# Designing a minibinder for a polymer-forming cytoskeletal protein

The binder covers a stretch of β-strands and neighboring loops on a polymer-forming cytoskeletal protein from Gammaproteobacteria, a surface that mixes nonpolar and charged side chains. All structures and binding effects here are computed and would need testing in the laboratory.

Target sequence: MRRKVKPKAINIEKYGDRTTLIANGATVNGDLQFEGALQIEGRVIGNVTAAEGLVRIADNGYVEGEIRSPHIIINGKVTGDVHSSEHLELAAQAEVNGNVFYKLIEMVMGAQVNGSLEYSPEPQVASAPAARQEQERMEIAAEADPLL

Starting binder, 93 residues: SSSDTKLDLELEKDDGRLYIDVIITDKKTGKVVEDPFAFPYEDDEETREQIITQLINALQITIRSKNLSPMSDEEIRAAIEEAFKKFLEEQAQ

Here is the predicted structure of the unmutated complex.
Amino acid sequence: MRRKVKPKAINIEKYGDRTTLIANGATVNGDLQFEGALQIEGRVIGNVTAAEGLVRIADNGYVEGEIRSPHIIINGKVTGDVHSSEHLELAAQAEVNGNVFYKLIEMVMGAQVNGSLEYSPEPQVASAPAARQEQERMEIAAEADPLL
Amino acid sequence: SSSDTKLDLELEKDDGRLYIDVIITDKKTGKVVEDPFAFPYEDDEETREQIITQLINALQITIRSKNLSPMSDEEIRAAIEEAFKKFLEEQAQ
Repeated sequence: MRRKVKPKAINIEKYGDRTTLIANGATVNGDLQFEGALQIEGRVIGNVTAAEGLVRIADNGYVEGEIRSPHIIINGKVTGDVHSSEHLELAAQAEVNGNVFYKLIEMVMGAQVNGSLEYSPEPQVASAPAARQEQERMEIAAEADPLL
Repeated sequence: SSSDTKLDLELEKDDGRLYIDVIITDKKTGKVVEDPFAFPYEDDEETREQIITQLINALQITIRSKNLSPMSDEEIRAAIEEAFKKFLEEQAQ
């Protein structure tokens, strides 16, 4: 039984009129849930979640929080964990300070990950809304009381 | 090699990409980690050298973060170069 999936190239043009831009100089303090494409050239302090679609962090882009999306292109900075269920691209300016969970990763020379690379071929159950995901993250942090 | 870690690589070119599946085995602990990668690929030596350099970096990240027995960059490069040698021989058939 073959489980190996060869992903198609990420094509931002497929999202056309459904592209959201956070321009250079903009700051969002809060969580984003979207469909289609999200291009981040500015700063986002919060979690970024899409059940379907593409997140692209440009070279001036910065995210502090968790990113969850099927398709992710990083060419800027992320402080937090990255969960890509289909295709993750780390471009030359990428700097991820956190753990990366991927099904397929494409890396360009210069990309940095300060954390772990976790091959995760089974997608997460997509039934949890962004609000529940944030609360679960907070509950996990509160339960980080060391039993070790 | 001088390390307790073994790399097994399978390379496949498809649709302008080179897919590299790496199985990392820590012989001391029995841990096995799978690291599949894809790279944009043109069939020239410069592109292959760029992939080798980036793959060494990616595998060192996994080895460090999974607390596997360490490998030197030179050991990793040698395994990748052997895999490329086999890949190129197969394409020449």

Every replacement is in the binder. Each variant is compared with the parent sequence, the best design up to that point.

## 1. What does R17W do in strand 2?

The variant scores below the parent sequence and is dropped. Binder R17 forms a salt bridge with target E106, whereas the tryptophan variant cannot be placed reliably. Losing the charge pair is a plausible cause.

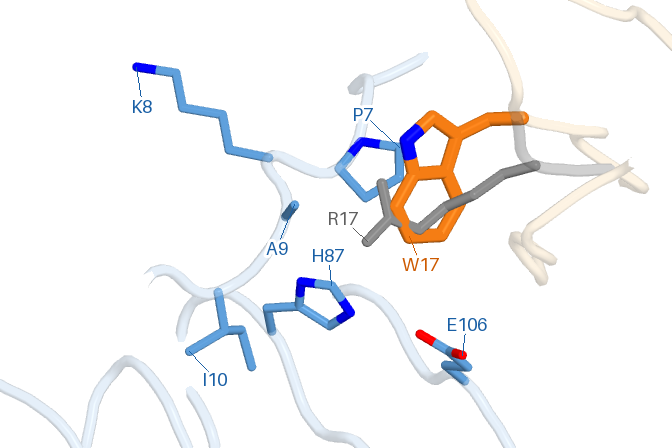
R17W near target H87 and E106, with the old side chain gray, the new one orange and target residues blue. These views use one predicted model apiece and draw its polar contacts as dashes; a bond that most other predictions lack is treated as absent in the text.

## 2. How do I23L and P36Q fare together?

The modelled interface improves, and both replacements are kept. Position 23, in strand 2, makes no consistent target contact with either side chain. In strand 3, proline lies against target Y102 and Y119, while glutamine meets L104 and Y119. Glutamine may suit a strand better, but neither replacement is tested alone.

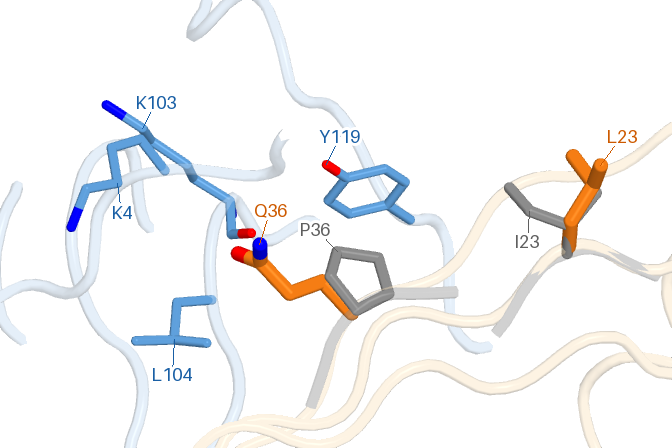
I23L and P36Q with target L104 and Y119, the old binder overlaid on the new pose.

## 3. Does E34T in strand 3 make a difference?

It is predicted to be tolerated, with essentially no change, so the parent sequence stays. Glutamate rests against target Y119 and threonine only grazes it, suggesting that this contact matters little.

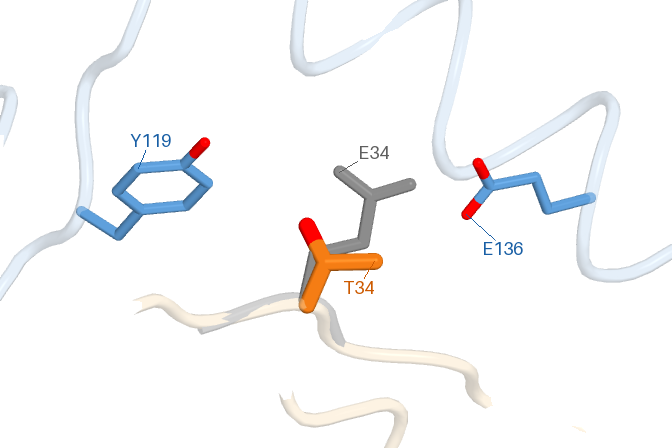
E34T with target Y119 and E136, the old binder overlaid on the new pose.

## 4. What follows from A38F in strand 3?

The modelled interface deteriorates sharply, and alanine stays. Binder A38 sits against target L104 and E106 and forms backbone hydrogen bonds with I105 and M107, as paired strands do. Phenylalanine yields no dependable pose, probably because its ring cannot fit where the backbones come so close.

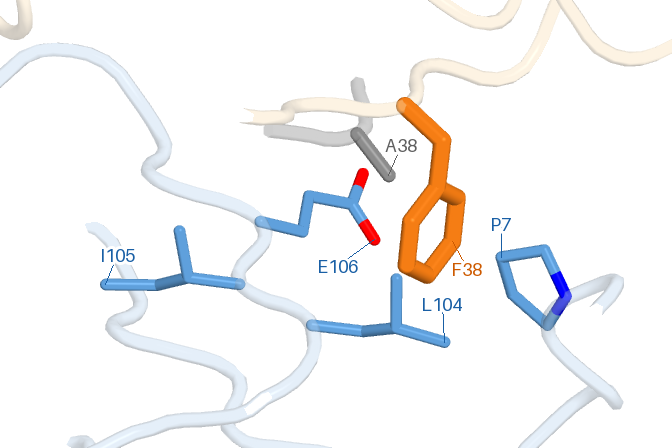
A38F beside target L104, I105 and E106.

## 5. How does Q54N in helix 1 compare?

It is inferior by the score and is discarded. Glutamine contacts target M107 and hydrogen bonds to the V108 backbone. The shorter asparagine bonds to the backbone of M107 and M109 and touches V108. Those polar contacts may not make up for the lost packing against M107.

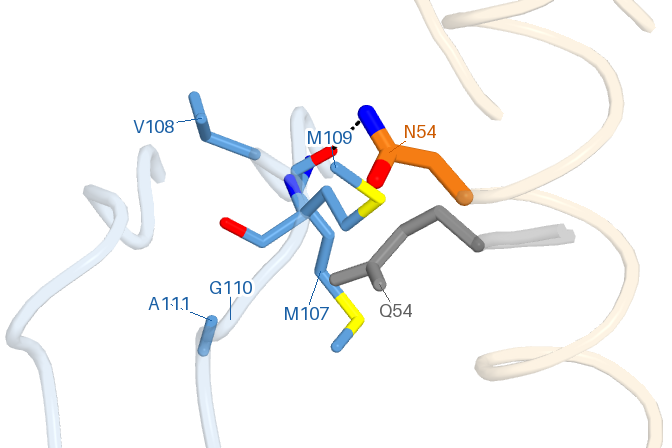
Q54N beside target M107, V108 and M109.

## 6. What happens with Q36D in strand 3?

This replacement is computed to be favorable and joins the parent sequence. Aspartate keeps glutamine's contacts with target L104 and Y119 and adds a salt bridge to K6, so complementary charge likely explains the gain. Binder E10 also picks up a contact with target M1.

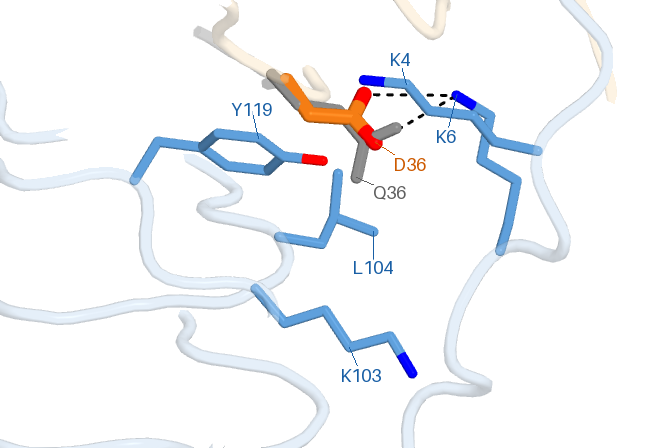
Q36D with target K4, K6, L104 and Y119.

## 7. What is the effect of A58Y in helix 1?

It is predicted to be severely damaging and is not kept. Alanine just brushes target M107, and tyrosine leaves the binder without a convincing placement. The light contact may mark a gap too narrow for an aromatic ring.

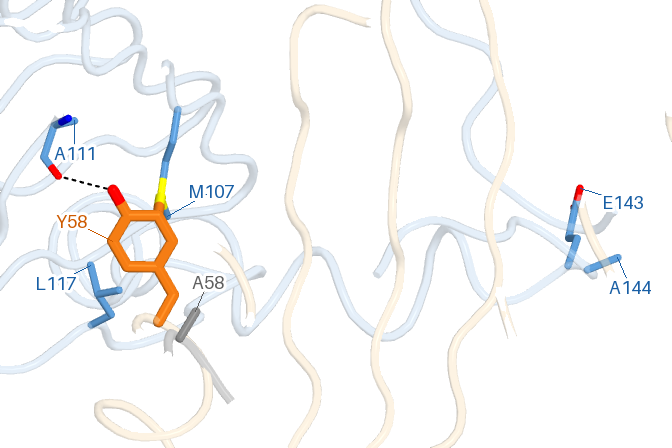
A58Y near target M107, A111 and L117.

## 8. Where does P40I in strand 3 leave the design?

The variant scores far below the parent sequence, so proline remains. Binder P40 nestles against target E106 and V108, while isoleucine gives no reliable complex. Proline's compact ring and restricted backbone may shape the strand to fit here.

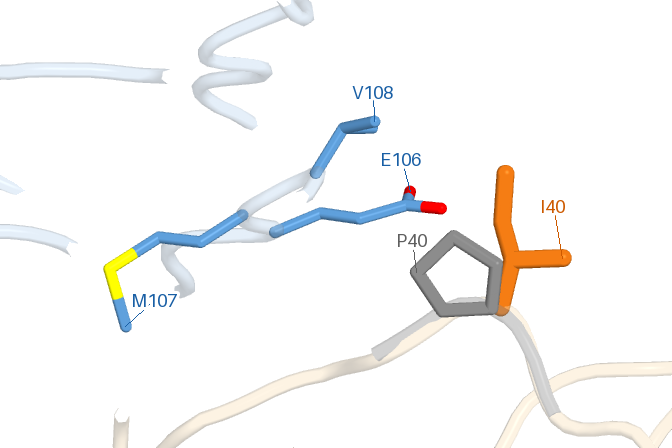
P40I with target E106, M107 and V108, the variant overlaid on the earlier pose.

## 9. How does Q50M in helix 1 turn out?

It is computed to be strongly unfavorable and is set aside. Glutamine leans on target M109, but the methionine variant has no trustworthy pose. A nonpolar side chain would seem to suit that neighbor, so the contacts do not explain the result.

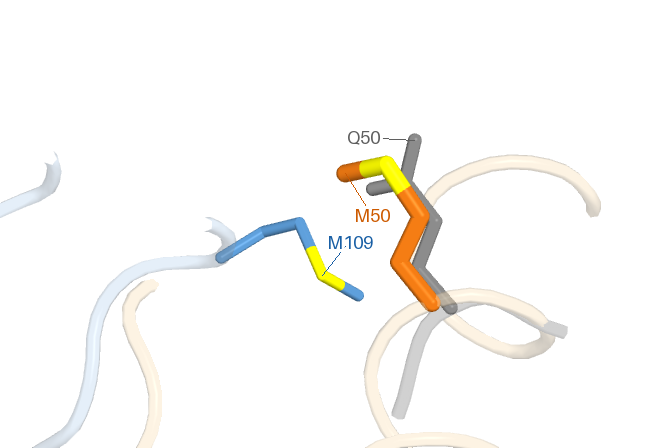
Q50M beside target M109.

## 10. What does Q54L do in helix 1?

The modelled interface improves greatly, and leucine is carried forward. In the current parent sequence, glutamine only skims target residues M107 through G110. Leucine settles against M107, V108 and M109, probably burying these nonpolar side chains better than a polar amide can.

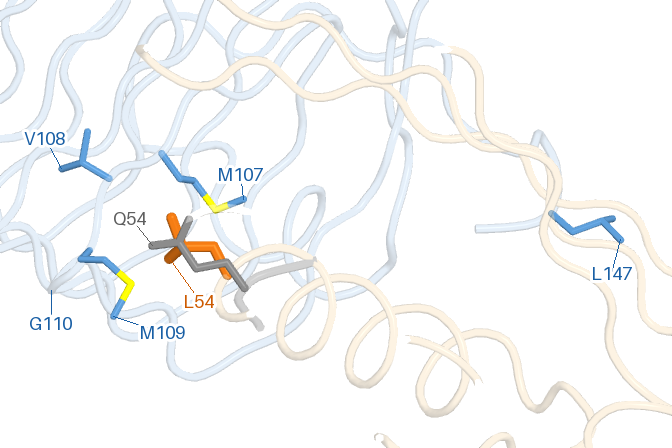
Q54L with target M107, V108, M109 and G110.

## 11. What comes of combining E12K and F39R?

The pair is far inferior by the score, and neither is kept. Binder E12, in strand 1, has no regular partner at this stage, while F39, in strand 3, lies against target M107. The variant cannot be positioned with confidence. Putting a charge against methionine could be costly, though the lysine may also contribute.

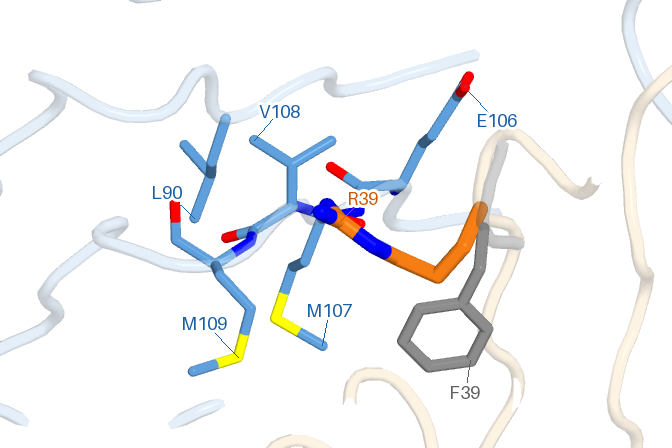
F39R with target E106, M107 and V108, the variant overlaid on the earlier pose.

## 12. And what of E12R with R17H?

The modelled interface deteriorates markedly, leaving the parent sequence in place. Binder position 12, previously without a steady contact, now brings a positive charge near target K6. Histidine still touches target E106, but a hydrogen bond replaces arginine's salt bridge. Repulsion, the lost charge pair or both may outweigh new contacts from binder D21 and D36 to target K4.

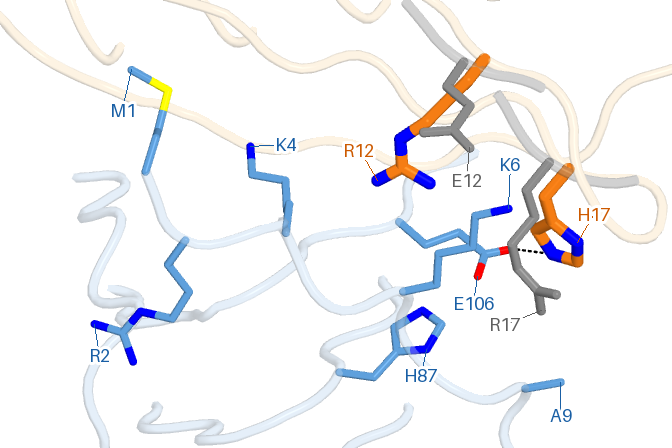
E12R and R17H with target K4, K6 and E106.

## 13. Does D36E in strand 3 change anything?

The variant scores about level with the parent sequence, so aspartate stays. Both acids form a salt bridge with target K6 and touch Y119. Glutamate adds an L104 contact and a hydrogen bond to Y119 but lacks the backbone bond to I105, and binder L54 loses touch with target M107. The shared charge seems to matter more than length.

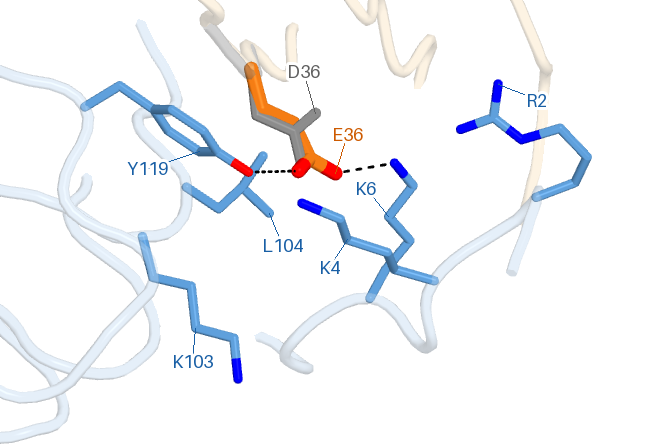
D36E with target K6, L104 and Y119.

## 14. How does the design respond to Y19M in strand 2?

The replacement is predicted to be highly damaging, and tyrosine is retained. Both side chains contact target K6 and L104, although binder L54 loses its contact with target M107. That loss also accompanies the neutral D36E, so the contacts leave this large drop unexplained.

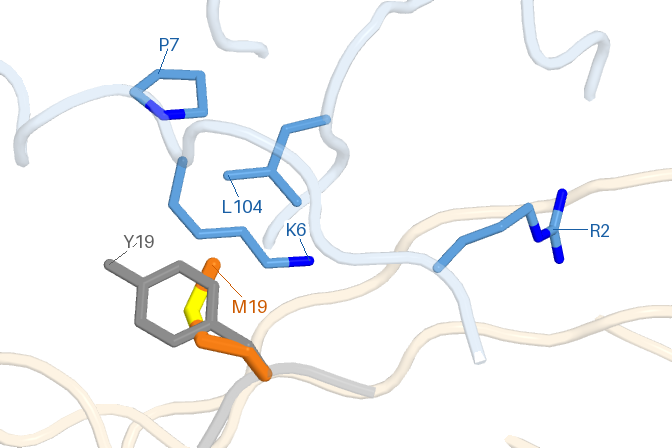
Y19M near target K6, P7 and L104.

## 15. What results from L54F in helix 1?

This variant scores far below the parent sequence and is rejected. Leucine fits against target M107, V108 and M109, whereas phenylalanine produces no credible pose. Both are nonpolar, so the ring's size or rigid shape is the likely obstacle.

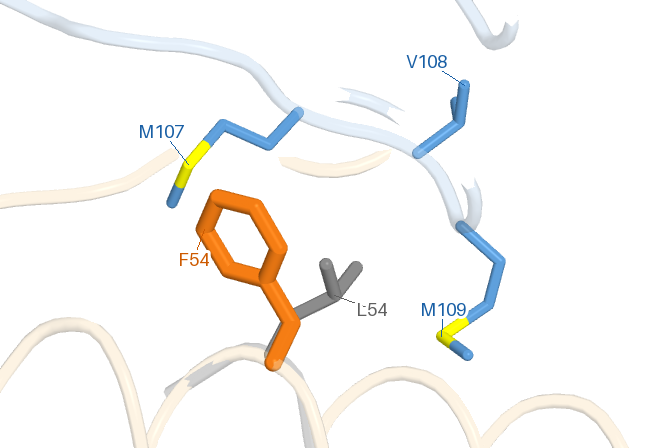
L54F with target M107, V108 and M109, the variant overlaid on the earlier pose.

## 16. How do E34P and I61M perform together?

They are predicted to be advantageous, and both are adopted. In strand 3, proline keeps the contact with target Y119 but gives up glutamate's salt bridge to K4. In helix 1, methionine keeps isoleucine's contacts with target S116 and L117 and also reaches V113. That added reach may help, but the two effects cannot be separated.

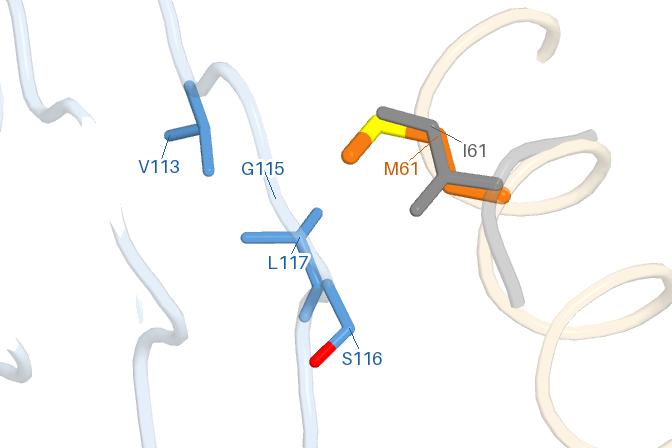
I61M beside target V113, S116 and L117.

## What this target wants from a binder

The best design carries I23L, E34P, P36D, Q54L and I61M. It scores far above the start, and its interface is predicted with confidence.

Final sequence: SSSDTKLDLELEKDDGRLYIDVLITDKKTGKVVPDDFAFPYEDDEETREQIITLLINALQMTIRSKNLSPMSDEEIRAAIEEAFKKFLEEQAQ

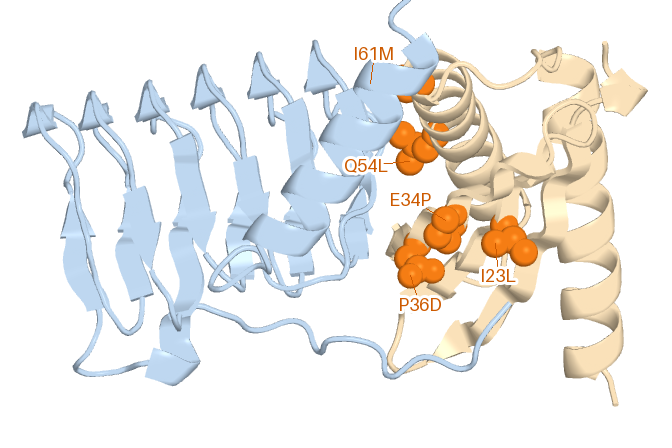
The whole final complex, with the target pale blue, the binder pale orange and side chains that differ from the start as orange spheres.

The predictions favor a binder whose strand 3 pairs with the backbone of target I105 and M107. Along that strand, they prefer a small alanine at 38, proline at 40 and an acid of either length at 36, within reach of target K4 or K6. In the final model, binder D36 pairs with target K4, while binder F37 and F39 cover target M107.

In helix 1, the predictions favor a medium-sized nonpolar leucine at 54 against target V108 and M109, with alanine at 58 and glutamine at 50. Methionine at 61 is supported only in combination with proline at 34. In strand 2, they favor the positive R17 opposite target E106 and the aromatic Y19 against target K6 and L104.

The computed results argue against large rings at binder positions 38, 54 and 58, and against R17W, Y19M, P40I and Q50M. Positive charge at 12 or 39 is also suspect, though it is tested only in paired replacements.